Side-chain swaps in a nanobody designed against a DUF5615 domain-containing protein

The target was a DUF5615 domain-containing protein from Cyanophyceae: MSQIRLYLDEDAGQRSVVQALRNLKIDVITTWEADNIQLPDPDQLVWATQQGRVIYTFNVGDFCRLHKSYMMRSMSHTGIIVAAKQRYSVGEQVKAIANLIATRSAEDIKNQLIFLGDYLE

The starting nanobody, numbered sequentially along its chain, was: EVQLVESGGGVVQPGGSLRLSCAASGFKLKIYKMYWYRQAAGIERELIASISPLGKTEYADSVKGRFTISRDNSENTMYLQMNSLRAEDTGLYYCVKEGNGYSGGSYDDLDDHWGQGTLVTVSS

A model of the two together, with the target as the first chain:
């Protein structure tokens, strides 16, 4: 069972969130660090999947559509975490992500779309 | 494809017990919020129990203390243990998978998924 490794898009990859996750020893990379800022969402999902990383994004609508398309076409991805922009504090985002990683393996969330709020208490 | 199949409904006397099952396929039950709803004739559907991915349970006041939601992740199955049944518990009981959280969306993965329901009749 492998630990979840994260890939944060530019909006979700706020400095404070990234630093807090890294302080918890969670493996995080951002689109900025990967030099992927200009990739469209479908290519972001392909890249994250090739790296074995779960994408965390505020782009709920587009990634829900991508996820549905993948499942209908029998394509695989390494997992997608979505949250509505500005709905959760930095602390809430970090806590939910930590709860997810503490309770689920990378194998558990393969091909799954996860709503961040389901992992808050 | 997401599928939810309820079973275990039937006819029971007041004060009796039933255990409902919801067999899930097409997803891993443990990673999503799951619900039991019921619908009596002429009444809107009622949320009666939920279980979060972290295992937190919540109940409607009408069933609290009598009903217990649980799951078996190895069997990919959710349960509703119903004790001390009353006539007002009669209805069609639905297993529900929480959708993608995008309210009002047109995609199946964006809306909650519902089983076909299992009928519970409590009659003297």
């Amino acid at each position: 069972m492998s630990q979840i490794r994260l890939y944060l898009d530019e909006d979700a990859g706020q400095r404070s969130v990234v630093q807090a996750l890294r302080n918890l020893k969670i493996d995080v990379i951002t689109t900025w660090e990967a030099d992927n800022i200009q990739l469209p969402d479908p290519d972001q999902l392909v890249w994250a999947t090739q790296q074995g990383r779960v994408i965390y994004t505020f782009n709920v609508g587009d990634f829900c559509r991508l996820h549905k398309s993948y499942m209908m076409r029998s394509m695989s991805h390494t997992g997608i975490i979505v949250a509505a922009k500005q709905r959760y504090s930095v602390g809430e985002q970090v806590k939910a992500i930590a709860n997810l990683i503490a309770t689920r393996s990378a194998e558990d969330i393969k091909n799954q779309l996860i709503f961040l709020g389901d992992y808050l208490e | 494809e997401v599928q939810l199949v309820e079973s275990g409904g039937g006819v029971v006397q007041p004060g009796g017990s039933l255990r409902l099952s919801c067999a899930a396929s097409g997803f891993k039950l443990k990673i999503y919020k799951m619900y039991w709803y019921r619908q009596a004739a002429g009444i809107e559907r009622e949320l009666i129990a939920s279980i979060s991915p972290l295992g937190k349970t919540e109940y409607a006041d009408s069933v609290k203390g009598r009903f217990t939601i649980s799951r078996d992740n190895s069997e990919n199955t959710m349960y509703l243990q119903m004790n001390s049944l009353r006539a007002e518990d009669t209805g069609l009981y639905y297993c529900v998978k929480e959708g993608n959280g995008y309210s009002g969306g047109s995609y199946d993965d964006l809306d909650d998924h519902w089983g076909q329901g299992t009928l519970v009749t409590v009659s003297s």

All structures, and the direction of every change in binding, were computed predictions that no measurement confirmed.

The first mutant combined the binder swaps K33Y and D109L, and there was reason to expect weaker binding than with the starting design. K33 in CDR1 had grazed target D118, and D109 in CDR3 had grazed target K68. The mutant could not be placed reliably, but both swaps removed a charge near an opposite one, which may have cost some attraction. The starting design remained the incumbent.

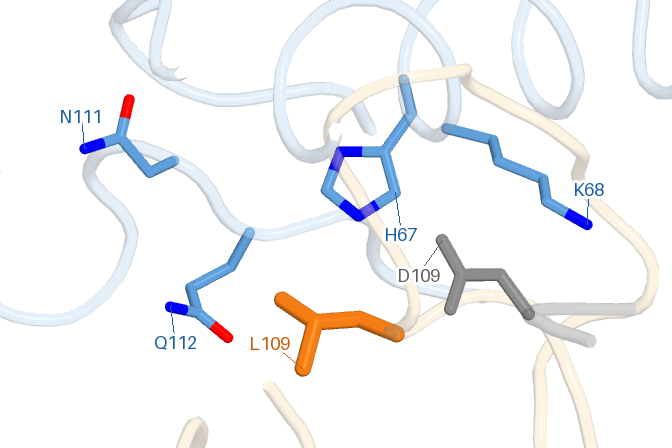
D109L overlaid on the earlier pose near target H67, K68, N111 and Q112, with the old side chain gray, the new one orange and target residues blue. These views use one predicted model apiece and draw its polar contacts as dashes; the discussion ignores those that don't recur across predictions.

The Y32E and P53D mutant seemed, in the prediction, to bind less strongly than the incumbent. Y32 in CDR1 had hydrogen-bonded to target Q112 and the L113 backbone, while P53 in CDR2 had rested against target D118 and Y119. No dependable pose emerged. Losing the aromatic ring and placing an acid beside D118 were both plausible causes.

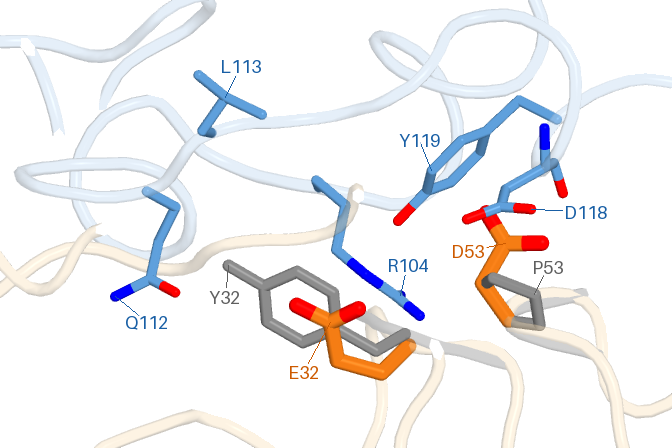
Y32E and P53D overlaid on the earlier pose, with target R104, Q112, L113, D118 and Y119.

With L54F and Y107F, interaction with the target was predicted to be disfavoured. L54 in CDR2 had nestled among target N99, T103, Y119 and E121, whereas Y107 in CDR3 had only brushed target R65. The new contacts were uncertain, though a rigid ring might have fitted the leucine's site poorly.

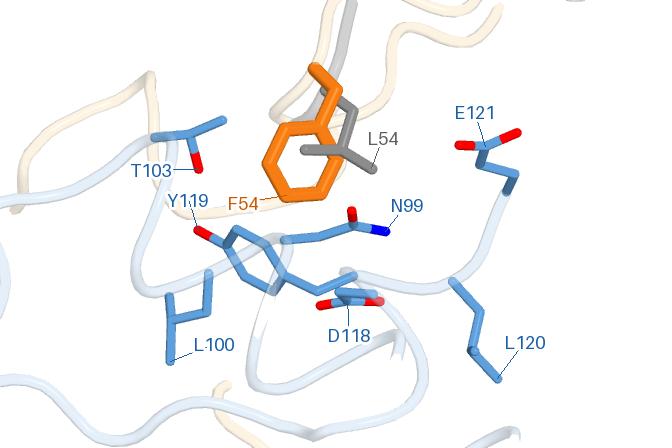
L54F overlaid on the earlier pose among target N99, T103, Y119 and E121.

Per the model, P53M with Y107F probably impaired recognition of the target. Besides its side-chain contacts, P53 had made a backbone hydrogen bond to target R104, and a flexible methionine may have loosened that part of CDR2. With no trustworthy pose, a cost from removing the binder's Y107 hydroxyl could not be excluded.

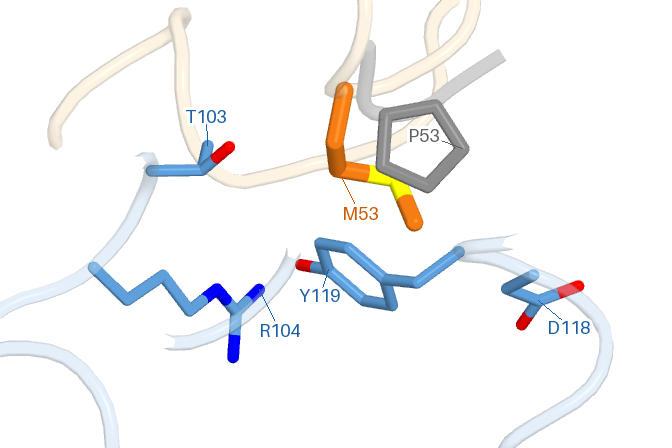
P53M beside target T103, R104, D118 and Y119.

There was reason to expect that L54G and G101Y weakened binding. Glycine removed the side chain that had lain against target T103 and Y119, while tyrosine added bulk where G101 in CDR3 had skimmed target F115. The complex was poorly defined, and either swap could have been responsible.

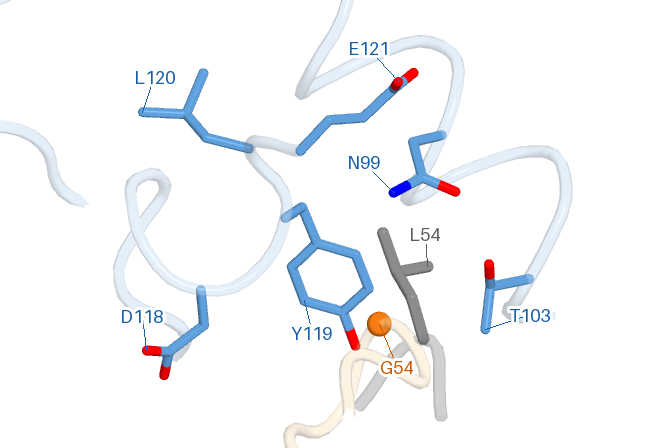
L54G among target N99, T103, Y119 and E121.

The mutant carrying P53N and D108E appeared, as modelled, to bind less strongly than the incumbent. The binder's D108, in CDR3, had made only glancing contact with target K68, and glutamate preserved its charge. Suspicion therefore fell more on the loss of proline's ring, although no reliable structure was available to support this.

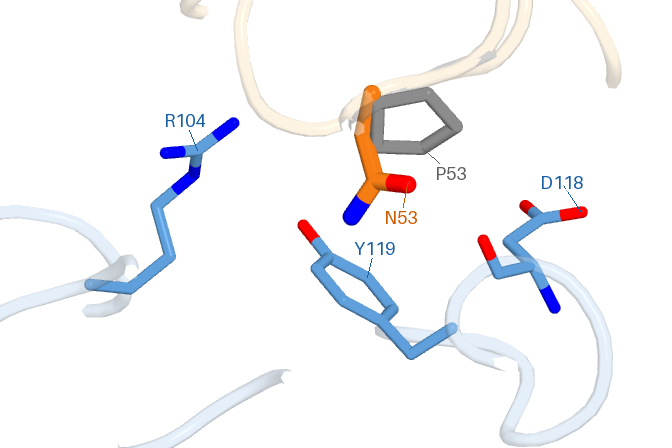
P53N overlaid on the earlier pose beside target R104, D118 and Y119.

Under I31D and G99M, the interaction was expected to be disfavoured. I31 in CDR1 had lain against target R104, Q112 and I114, with a backbone hydrogen bond to target Y119, while G99 in CDR3 had scarcely reached target F115. The mutant's placement was uncertain, but burying a carboxylate where a hydrocarbon had sat could have been costly.

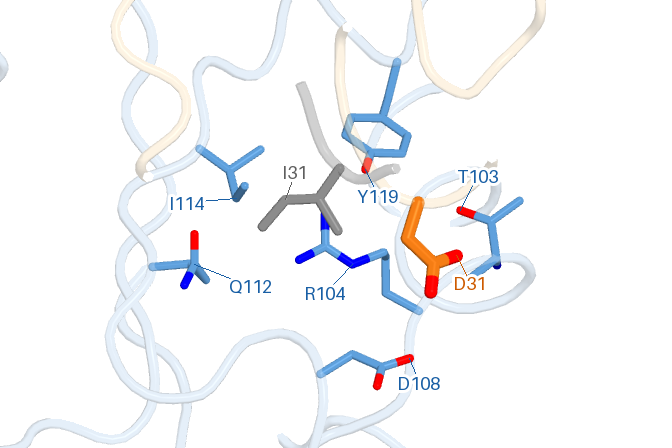
I31D among target R104, Q112, I114 and Y119.

According to the model, I31Y with the binder swap D108A probably impaired recognition. Tyrosine may have been too large for the space between target R104, Q112 and I114, and alanine removed a charge near target K68. Neither explanation could be checked against a credible pose.

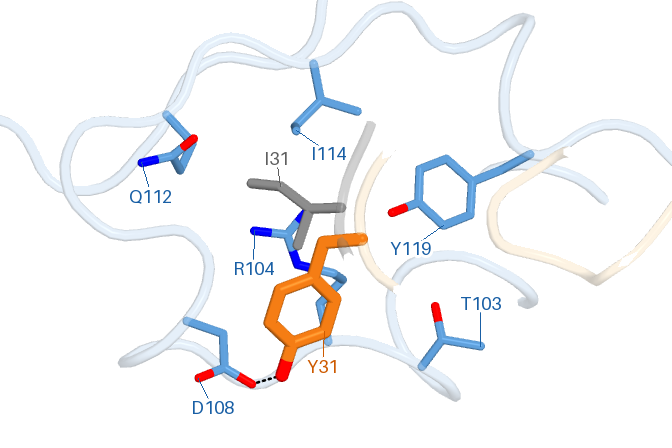
I31Y among target R104, Q112, I114 and Y119.

For I31P and N100S, there were grounds to expect weaker binding. Proline restricts the backbone and lacks an amide hydrogen, so it may have disturbed the bond to target Y119. Serine shortened N100, a CDR3 residue that had leaned on target C64 and F115. The model settled on no clear arrangement.

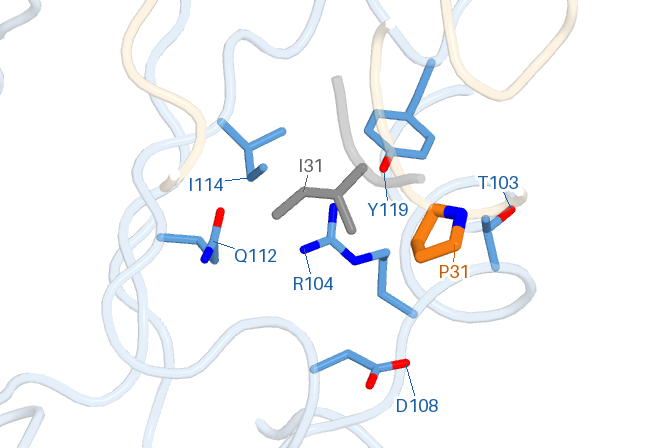
I31P among target R104, Q112, I114 and Y119.

The L54K and N100W mutant seemed, by computation, to bind less strongly than the incumbent. Lysine might have paired with target E121, but it also brought charge into the site that leucine had filled, and tryptophan may have crowded target C64 and F115. The resulting contacts could not be established.

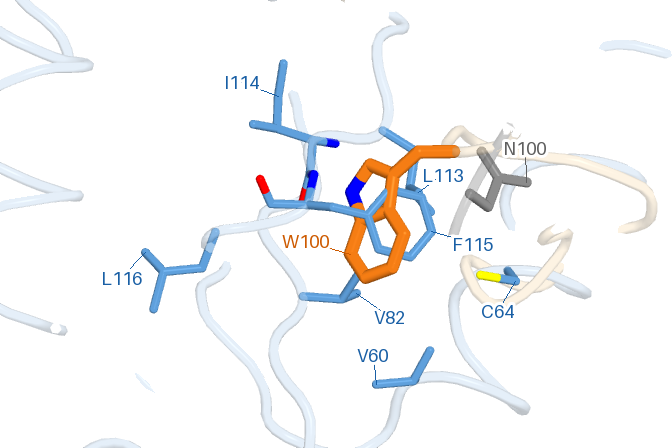
N100W overlaid on the earlier pose near target V60, C64, V82 and F115.

With L54Y and N100V, interaction was predicted to be disfavoured, and again no convincing pose was found. Aromatic, charged and minimal replacements for binder L54 had all fared worse, suggesting that its site beside target Y119 preferred a medium aliphatic group, although each had come with a second swap. The starting design was still the incumbent.

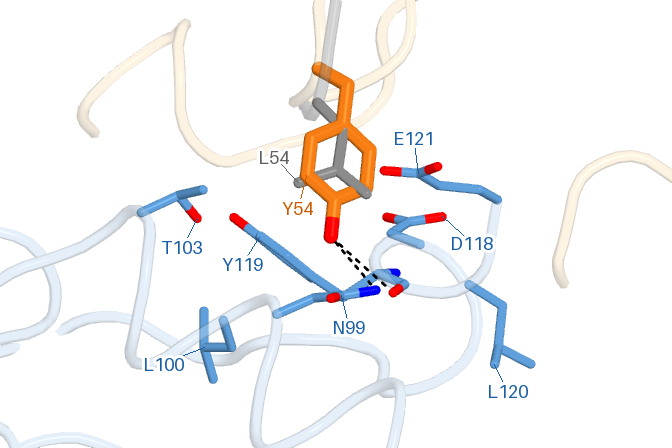
L54Y among target N99, T103, Y119 and E121.

Per the model, the CDR3 swaps G101E and D108T probably impaired recognition. The original residues had only brushed target F115 and K68, respectively, so lost contacts explained little. The pose was unresolved, but a carboxylate may have been ill suited to the nonpolar surface around F115.

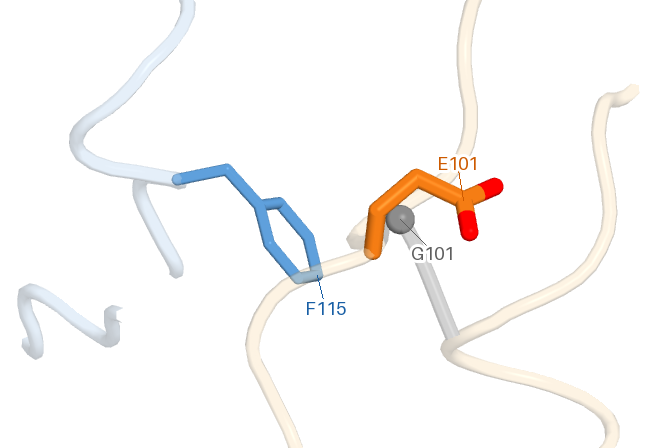
G101E overlaid on the earlier pose beside target F115.

There was reason to expect that E98R and D111T, both in CDR3, made binding much stronger. E98 had sat close to the like charge of target D118, whereas R98 made no lasting contact, so any benefit there probably came from relieving repulsion. D111 had lacked a stable partner, but T111 settled against target C64 and F115, where its methyl group suited the nonpolar surface. Binder Y32 and K33 gained packing against target I114 and D118, respectively, while binder N100 left target C64. The two swaps could not be credited separately, and both passed into the new incumbent.

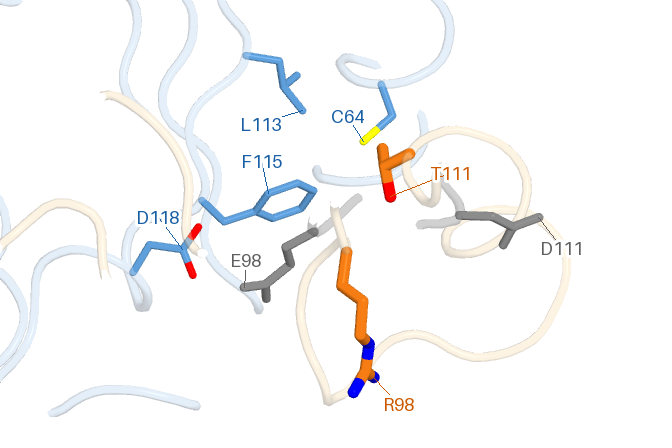
E98R and D111T with target C64, L113, F115 and D118.

The mutant adding K30H and G99N seemed, in the prediction, to bind more strongly than that incumbent. In CDR1, H30 kept the backbone hydrogen bond to target R104 but gave up lysine's packing there and its salt bridge to target D108. In CDR3, the binder's new N99 lay against target F115, which glycine had hardly reached. Binder K28 exchanged its own salt bridge for hydrogen bonds to the backbone of target E107 and D108, binder Y32 gained packing against target L113, and binder N100 lost it against target F115. The new contacts apparently outweighed the lost ones, and both swaps were retained.

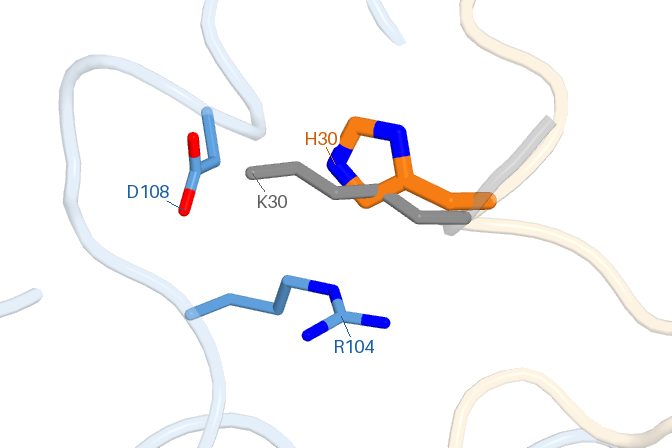
K30H beside target R104 and D108.

With the binder swaps G101L and D108S added, interaction was predicted to be strongly favoured over that of the incumbent. G101 had by then no persistent contact, whereas L101 packed against target V60, V82 and F115 and made a backbone hydrogen bond to target R87. Binder Y32, Y107 and L110 also gained contacts with target F115, V60 and R65, respectively. Binder position 108 had no steady partner before or after, making leucine the likelier contributor, though it was not tested alone. It plausibly fitted this hydrophobic patch better than charged glutamate or bulkier tyrosine, but those had been tried on the starting design with other partners. Both swaps were kept.

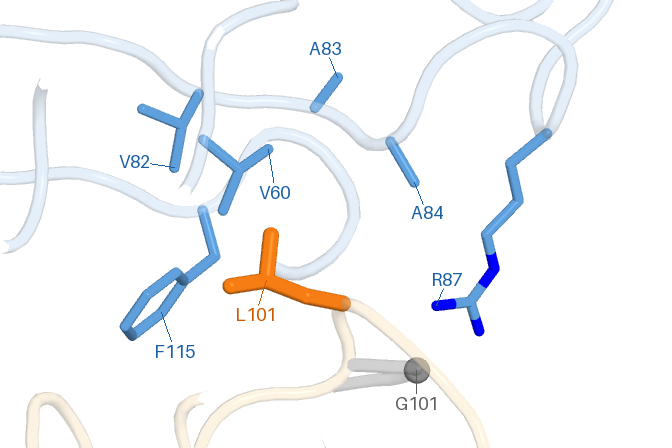
G101L among target V60, V82, A83, A84, R87 and F115.

This mutant was the best design overall and was predicted to bind far better than the start. It carried K30H, E98R, G99N, G101L, D108S and D111T: EVQLVESGGGVVQPGGSLRLSCAASGFKLHIYKMYWYRQAAGIERELIASISPLGKTEYADSVKGRFTISRDNSENTMYLQMNSLRAEDTGLYYCVKRNNLYSGGSYSDLTDHWGQGTLVTVSS

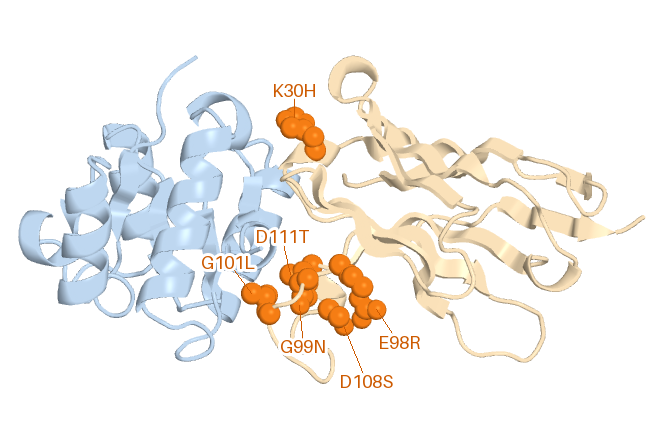
The final complex, with the target pale blue, the binder pale orange and the side chains that differ from the start as orange spheres.

Taken together, the predictions favoured a binder that preserved the core contacts of CDR1 and CDR2. These were a branched hydrophobic I31 against target R104, Q112 and I114, an aromatic, hydrogen-bonding Y32 at target Q112 and L113, a compact P53 against target D118 and Y119, and an aliphatic L54 beside target T103 and Y119. Every mutant that altered one of them, or K33 beside target D118, fared worse, although no swap was made alone. The salt bridges to target D108 appeared dispensable.

In CDR3, the predictions favoured covering the nonpolar surface formed by target V60, C64, V82 and F115, with leucine at binder position 101 and modest, uncharged side chains at 99 and 111. They argued against acidic residues near target D118 or F115, and against exchanging the binder's aliphatic I31 and L54 for aromatic or charged side chains.